Nanobody substitutions against a Pseudomonas DUF3077 protein

A helical glutamate stands out at this site, paired with arginines from both CDR1 and CDR3 of the starting nanobody. It belongs to the target, a DUF3077 domain-containing protein from Pseudomonas. All structures and binding outcomes here come from a predictive model, and none is measured.

Target sequence: MKKPTPNPPEQAHSHPLFCVRPDLSTEEALSNASEILENAVVTGHEAAEHMHGLHREQLMTLVQSVEMAQILVEAALAREFPVAGSSI

Starting nanobody: QVQLVESGGGLVQAGGSLRLSCAASGSTLSGYRVGWYRQAPGKQREVVATSSAYRSPTYADSVKGRFTISRDNDKNTVDLQMNNLKPEDTADYYCRAAAVGVDGTLLVYWGQGTQVTVSS

In silico complex, binder last:
């Protein structure tokens, strides 16, 4: 079985000074984090569909924290690496 | 602060299509996590699809391949194209926008909903 390799660097770093790693840019790291957080939010909402009462409330509080983190990562992406049509 | 108004719901035969639209006013949807949710009678509200500028849209497994979410920043709208509709898609559909407020809390805004009925 072969382990997946990291994605090859497809983009020149948009270099901030000395912080760009050859195999994972800051933009790529934050984009991956945003995707991970989004999947966690969706998964949490789906799990909550099968729960009730205090346990559901506790899960939804956790999901809320994850959602806030995802929103903040997206805001950082929009600020530092704007794309056409992005808003900041 | 942001107001959301859904439109495009209605009665459709199984196998048909509908396009829902969520129009925002009072603020741009910039910086908001935006998605479509639905609630069938007697069930809890569930996520259908979400969209952002930096990742592929996310879909519930039950709608993957049939529904497409899209955002139009110029019109300040988020649309949901629903194809190959099934009776199980019958629900009230809601647009939701969320942002982090200056005090570090989650701000959540819902639209009034639009009803979709898929007849067999």
């Amino acid at each position: 079985m072969k382990k997946p390799t990291p994605n090859p660097p497809e983009q020149a770093h948009s270099h901030p000074l000395f912080c760009v790693r050859p195999d994972l840019s800051t933009e790529e790291a934050l984009s991956n984090a945003s995707e991970i957080l989004e999947n966690a939010v969706v998964t949490g909402h789906e799990a909550a569909e099968h729960m009730h009462g205090l346990h559901r409330e506790q899960l939804m509080t956790l999901v809320q924290s994850v959602e806030m983190a995802q929103i903040l990562v997206e805001a950082a992406l929009a600020r530092e690496f704007p794309v056409a049509g992005s808003s900041i | 602060q942001v107001q959301l108004v859904e439109s495009g719901g209605g009665l459709v035969q199984a196998g048909g299509s509908l396009r829902l639209s969520c129009a925002a006013s009072g603020s741009t949807l910039s910086g908001y996590r935006v998605g479509w949710y639905r609630q069938a009678p007697g069930k809890q509200r569930e996520v259908v699809a979400t969209s952002s500028a930096y990742r592929s849209p996310t879909y519930a497994d039950s709608v993957k391949g049939r529904f497409t979410i899209s955002r139009d920043n110029d019109k300040n709208t988020v649309d949901l194209q629903m194809n190959n509709l099934k009776p199980e898609d019958t629900a009230d559909y809601y647009c939701r926008a969320a942002a982090v407020g200056v005090d570090g809390t989650l701000l959540v805004y819902w639209g009034q909903g639009t009803q979709v009925t898929v007849s067999s």

Numbering is sequential along each chain. That glutamate is the target's Glu67, and its partners are the binder's Arg33 and Arg96. Each step alters the incumbent, the best design so far. Substituted residues are always the binder's, and the residues they touch are the target's.

Step 1. Arg33→Tyr replaces a CDR1 arginine that forms salt bridges with the target's Glu38 and Glu67 and packs against Ile71. By the model, the variant is far less likely to bind. No reliable pose emerges, probably because a neutral ring cannot balance the neighbouring carboxylates.

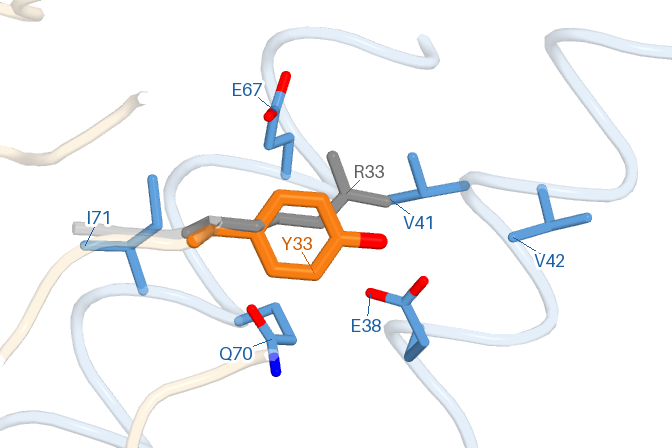
Arg33→Tyr on the earlier pose near Glu38, Glu67 and Ile71, with the old side chain gray, the new one orange and target residues blue. Only one of the repeated predictions is pictured each time, with dashes for its possible hydrogen bonds; the discussion ignores those that don't recur across predictions.

Step 2. Tyr54→Arg changes a CDR2 residue that rests on the target's Glu74, Leu77, Ala78 and Val83 and hydrogen-bonds to the backbone of Leu77 and Phe81. The predicted chance of binding is about the same, so tyrosine stays. Arginine retains the Leu77 packing and Phe81 bond and forms a salt bridge with Glu27, which may offset the packing it gives up.

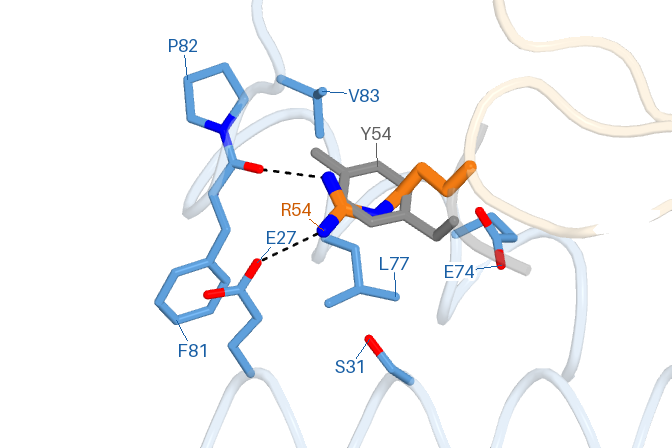
Tyr54→Arg among the target's Glu27, Leu77 and Phe81.

Step 3. Arg33→Ser puts a small polar residue in place of the bridge to Glu38 and Glu67. The model rates this design less likely to bind and cannot place it with confidence. Serine lacks both charge and reach, and its shortfall suggests that tyrosine's bulk was not the whole problem in step 1.

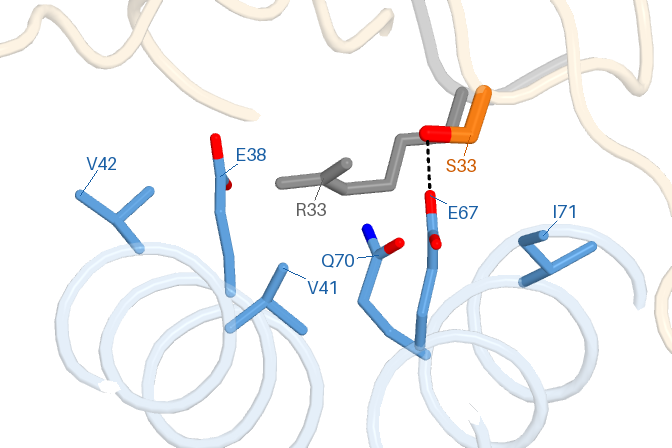
Arg33→Ser beside the target's Glu38, Glu67 and Ile71.

Step 4. Tyr54→Asn/Val100→Thr alters the ring lying on Leu77 and Val83, along with a CDR3 valine packed against the target's Met68, Ile71 and Leu72. Binding becomes much less likely in the model, with no dependable pose. Both substitutions bring polar groups to greasy surfaces, a plausible cost that cannot be divided between them.

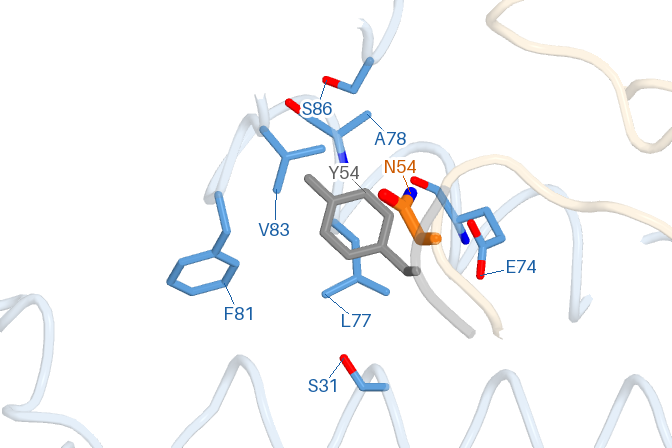
Tyr54→Asn on the earlier pose, near the target's Glu74, Leu77 and Val83.

Step 5. Gly31→Arg/Ala98→Ile enlarges a CDR1 glycine that grazes Ile71 and a CDR3 alanine in faint contact with Glu67 and Ile71. The pair leaves the nanobody far less likely to bind, by the model. Its placement is uncertain. Crowding around Ile71 or a disturbed loop could be responsible, and either substitution might cause it.

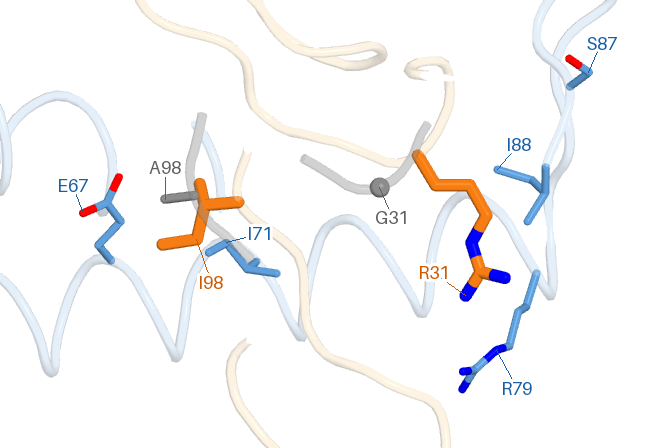
Gly31→Arg/Ala98→Ile with the target's Glu67, Ile71, Arg79 and Ile88.

Step 6. Thr58→Val swaps a hydroxyl for a methyl on a CDR2 residue touching Glu38 and Val42. The model finds binding about as likely as before, and threonine is kept. Valine holds those contacts and adds Asn39, while the binder's Val47 meets Val42. The similar shapes of threonine and valine may explain the tolerance.

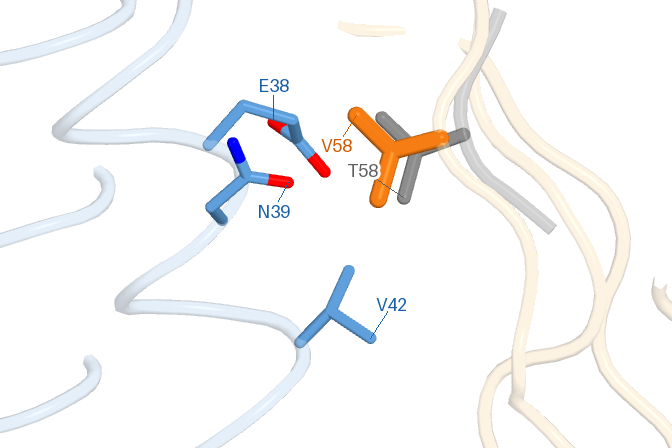
Thr58→Val against the target's Glu38, Asn39 and Val42.

Step 7. Tyr54→Asn/Leu106→Ile again removes the ring from Leu77 and Val83, and reshapes a CDR3 leucine lying against Gln64, Glu67 and Met68. This variant is predicted to be less likely to bind. Ile106 keeps the leucine's partners, whereas Asn54 has only a hydrogen bond to Glu74. Lost packing at 54 is a reasonable suspect, though neither substitution is tested alone.

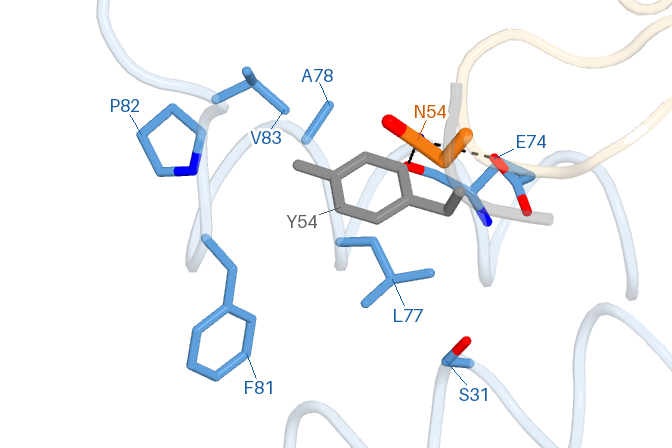
Tyr54→Asn near the target's Glu74, Leu77 and Phe81.

Step 8. Tyr54→Leu/Arg55→Asn changes the same tyrosine and its CDR2 neighbour, which packs on Glu35 and forms a salt bridge with Glu38. The modelled likelihood of binding hardly moves, and the incumbent stands. Leu54 packs on Glu74 and Leu77, while Asn55 has no lasting partner. New hydrogen bonds may compensate: from the backbones at 53 and 54 to the target's Glu74, and from the binder's Tyr37 and Asp61 to the target's His45 and Glu46.

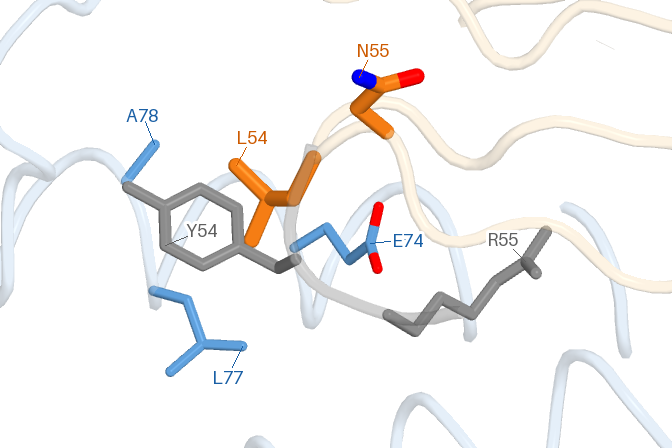
Tyr54→Leu/Arg55→Asn near the target's Glu74, Leu77 and Ala78, with the old binder laid onto the new pose.

Step 9. Arg33→Lys offers a different cation to Glu38 and Glu67, beside Ile71. By the model it is more likely to bind, and it becomes the incumbent. Lysine preserves the salt bridges and the Ile71 packing and adds a hydrogen bond to Gln70, while the binder's Arg55 gains a salt bridge with Glu74. A compact charged tip on a flexible chain seems to suit this acidic spot.

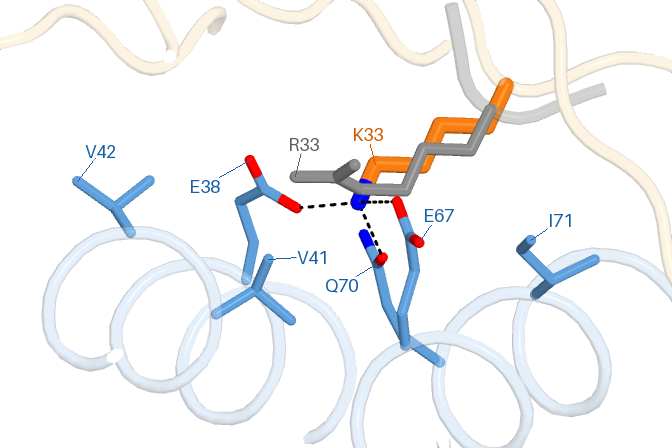
Arg33→Lys among the target's Glu38, Glu67, Gln70 and Ile71.

Step 10. Lys33→Phe/Val100→Leu takes away the charge between Glu38 and Glu67 and lengthens the side chain on Met68, Ile71 and Leu72. The model judges binding far less likely and settles on no convincing pose. Given steps 1 and 3, the missing charge could suffice to explain this, which leaves the effect of Leu100 unknown.

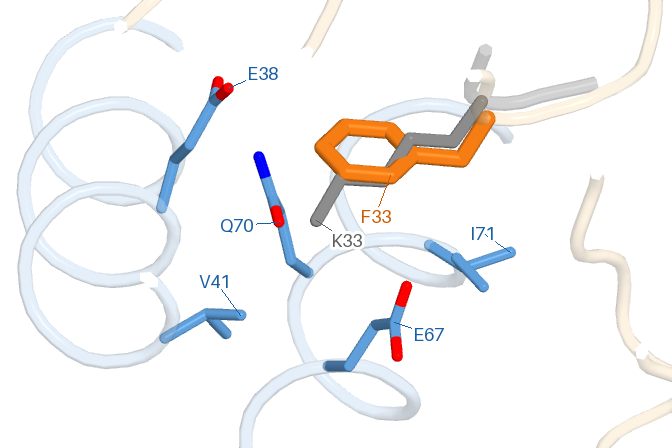
Lys33→Phe beside the target's Glu38, Glu67 and Gln70.

Step 11. Tyr54→Arg is tried with Lys33 in place, where the tyrosine packs on Leu77, Ala78 and Val83 and bonds to the Phe81 backbone. Here the nanobody comes out less likely to bind in the model. Arginine reaches Glu27 and lies against Leu77, Phe81 and Val83, but the binder's Arg55 loses its salt bridge with Glu38. That loss may contribute, although the contacts give no clear explanation.

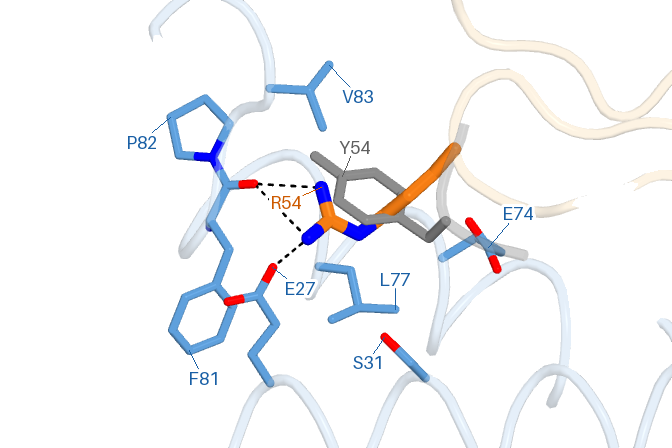
Tyr54→Arg with the target's Glu27, Leu77, Phe81 and Val83.

Step 12. Thr58→Asp introduces an acid where threonine touches Glu38. The predicted chance of binding falls sharply. Aspartate sits close to the like charge of Glu38, the pose shifts, and the binder's Tyr54 leaves Ala78. Since neutral valine was tolerated here, repulsion is the likely cause.

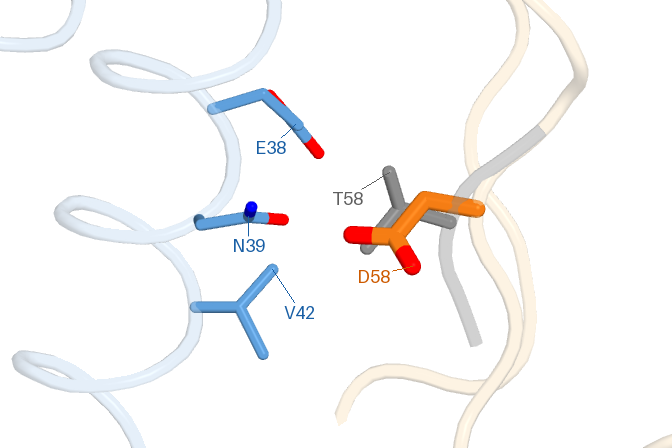
Thr58→Asp near the target's Glu38, Asn39 and Val42.

Step 13. Thr50→Tyr enlarges a CDR2 residue that packs against Glu38 and hydrogen-bonds to it. The variant is about equally likely to bind, by the model, and is not adopted. The ring covers Glu38, Val41 and Val42, and the binder's framework residues Tyr37 and Val47 meet the target's His45. Added packing appears to balance the lost hydrogen bond.

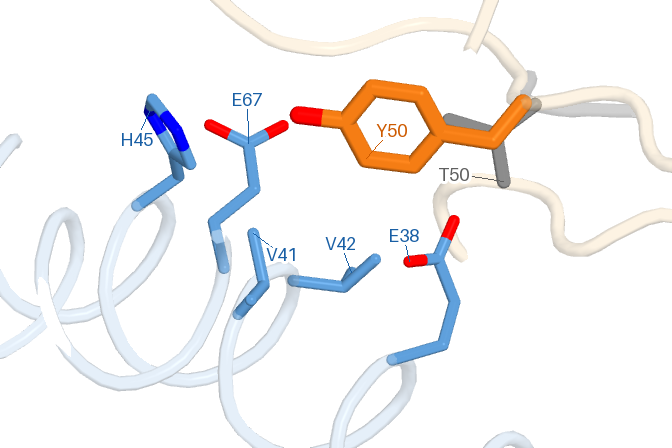
Thr50→Tyr beside the target's Glu38, Val41, Val42 and His45.

Step 14. Ala53→Leu/Leu106→Tyr changes a CDR2 alanine with no steady partner and the CDR3 leucine, now touching Gln64 and Met68. Together they make binding more likely in the model, and both are carried forward. Leu53 packs on Glu74 and Ala75 and bonds to Glu74 through its backbone. Tyr106 spans Gln64, Glu67 and Met68 and hydrogen-bonds to Glu67. Elsewhere the binder's Tyr54 gains a bond to Glu27, and Thr50 loses its bond to Glu38. Both new residues seem to fill out the interface, so neither earns sole credit.

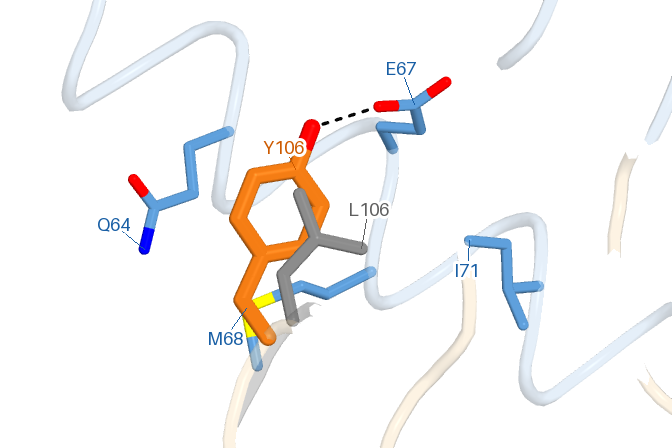
Leu106→Tyr against the target's Gln64, Glu67 and Met68.

Step 15. Tyr106→Asn shortens the residue covering Gln64, Glu67 and Met68. The model makes this design much less likely to bind. Asparagine still touches Gln64 and Met68 but loses Glu67. Leucine also lacked that hydrogen bond in earlier incumbents, so the shrunken nonpolar surface probably matters as well.

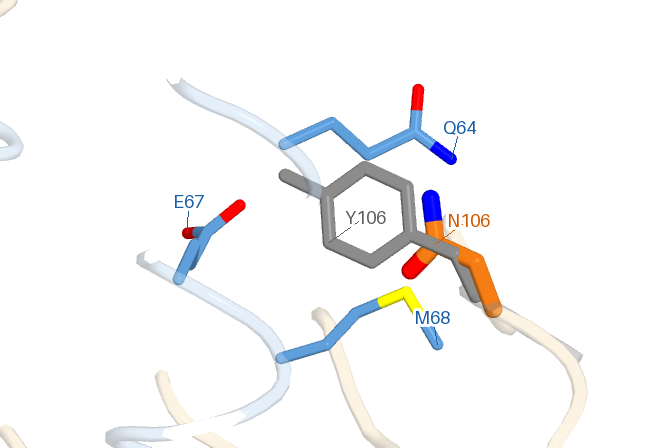
Tyr106→Asn near the target's Gln64, Glu67 and Met68.

Step 16. Tyr54→Ile/Ser56→Asp replaces the tyrosine, now bonded to Glu27 and packed on Glu74 and Leu77, and a CDR2 serine without steady contacts. Binding is predicted to be far less likely. Ile54 keeps the Glu74 and Leu77 packing but loses Glu27, and Asp56 finds no partner. The binder's Leu53 leaves Ala75, and Arg55 loses a backbone bond to Glu74. An added negative charge facing an acidic surface may be unfavorable even without direct contact.

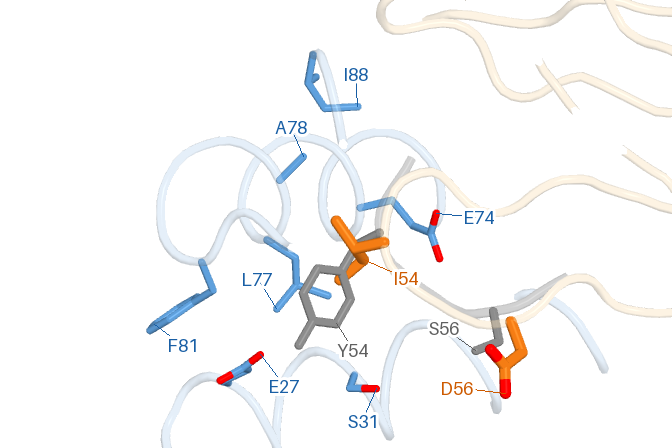
Tyr54→Ile/Ser56→Asp near the target's Glu27, Glu74 and Leu77.

Step 17. Tyr54→Ile/Pro57→Lys removes the same ring from Glu27, Glu74 and Leu77, this time with a CDR2 proline that has no regular target contact. By the model, the odds of binding are essentially level, so the incumbent remains. The pose shifts, with Ile54 on Glu74 and Leu77 and Lys57 unpaired. The contrast points toward Asp56 as the liability in step 16, though Lys57 could be masking a cost of isoleucine.

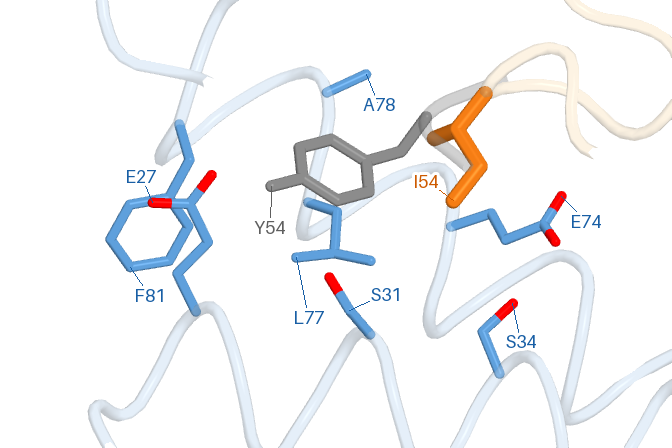
Tyr54→Ile near the target's Glu27, Glu74 and Leu77.

Step 18. Tyr54→Arg now comes alongside Leu53 and Tyr106, replacing a tyrosine that touches Glu27, Glu74 and Leu77. The resulting design is more likely to bind, according to the model, and takes over as incumbent. Arginine forms a salt bridge with Glu27, keeps the backbone bond to Glu74, packs on Leu77, Ala78 and Val83, and bonds to the Phe81 backbone. The binder's Thr50 regains its bond to Glu38. The Glu27 bridge also appeared in steps 2 and 11, so it cannot explain the gain alone. Leu53 may position the loop so that arginine pays off.

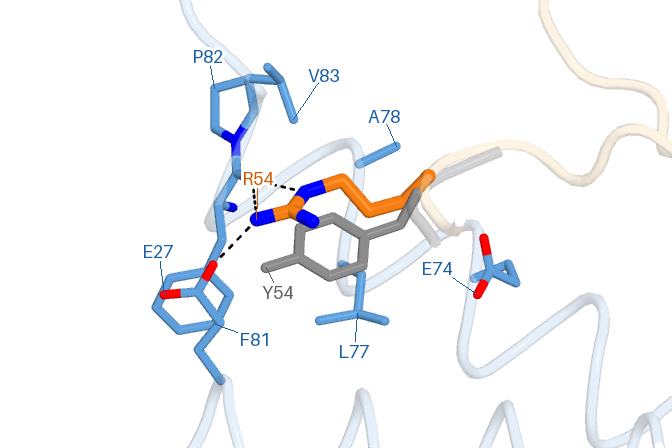
Tyr54→Arg among the target's Glu27, Glu74, Leu77, Phe81 and Val83.

Step 19. Leu53→Arg puts a charge on the residue packed against Glu74 and Ala75. In the model, this variant is less likely to bind, and leucine is retained. Arginine only brushes Ala78 and Ser87, and the backbone bonds from 53 and 54 to Glu74 disappear, as does the bond from the binder's Ser52 to Gln70. Leucine's snug fit apparently does more here than a charge that finds no acid.

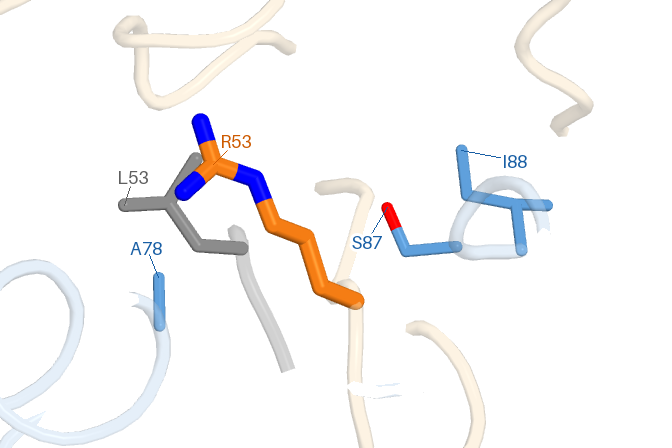
Leu53→Arg near the target's Ala78, Ser87 and Ile88, with the old binder laid onto the new pose.

The best design is the incumbent from step 18, carrying Arg33→Lys/Ala53→Leu/Tyr54→Arg/Leu106→Tyr. The model rates it far more likely to bind than the starting nanobody and is confident in its interface.

Final nanobody: QVQLVESGGGLVQAGGSLRLSCAASGSTLSGYKVGWYRQAPGKQREVVATSSLRRSPTYADSVKGRFTISRDNDKNTVDLQMNNLKPEDTADYYCRAAAVGVDGTYLVYWGQGTQVTVSS

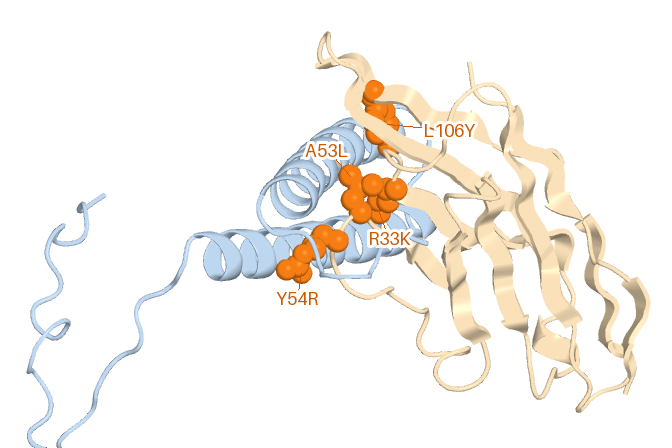
The final complex, with the target pale blue, the binder pale orange and side chains that differ from the start as orange spheres.

Against this target, the predictions favor well-placed positive charges backed by nonpolar packing. Binder position 33 wants a cation between the target's Glu38 and Glu67, preferably lysine, which also reaches Gln70. In CDR3, Arg96 pairs with Glu67 and Val100 covers Met68, Ile71 and Leu72, though neither is varied alone. Position 106 favors a large side chain such as tyrosine across Gln64, Glu67 and Met68. In CDR2, the favored arrangement has leucine at 53 on Glu74 and Ala75, backbone bonds to Glu74, and arginine at 54 reaching Glu27, a choice that helps only in the design already carrying Leu53 and Tyr106. Positions 50 and 58 tolerate the neutral alternatives tried.

The predictions disfavor an uncharged residue at 33, aspartate at 58 and possibly 56, arginine at 53, asparagine at 106 and possibly 54, and enlarging 31 and 98 together.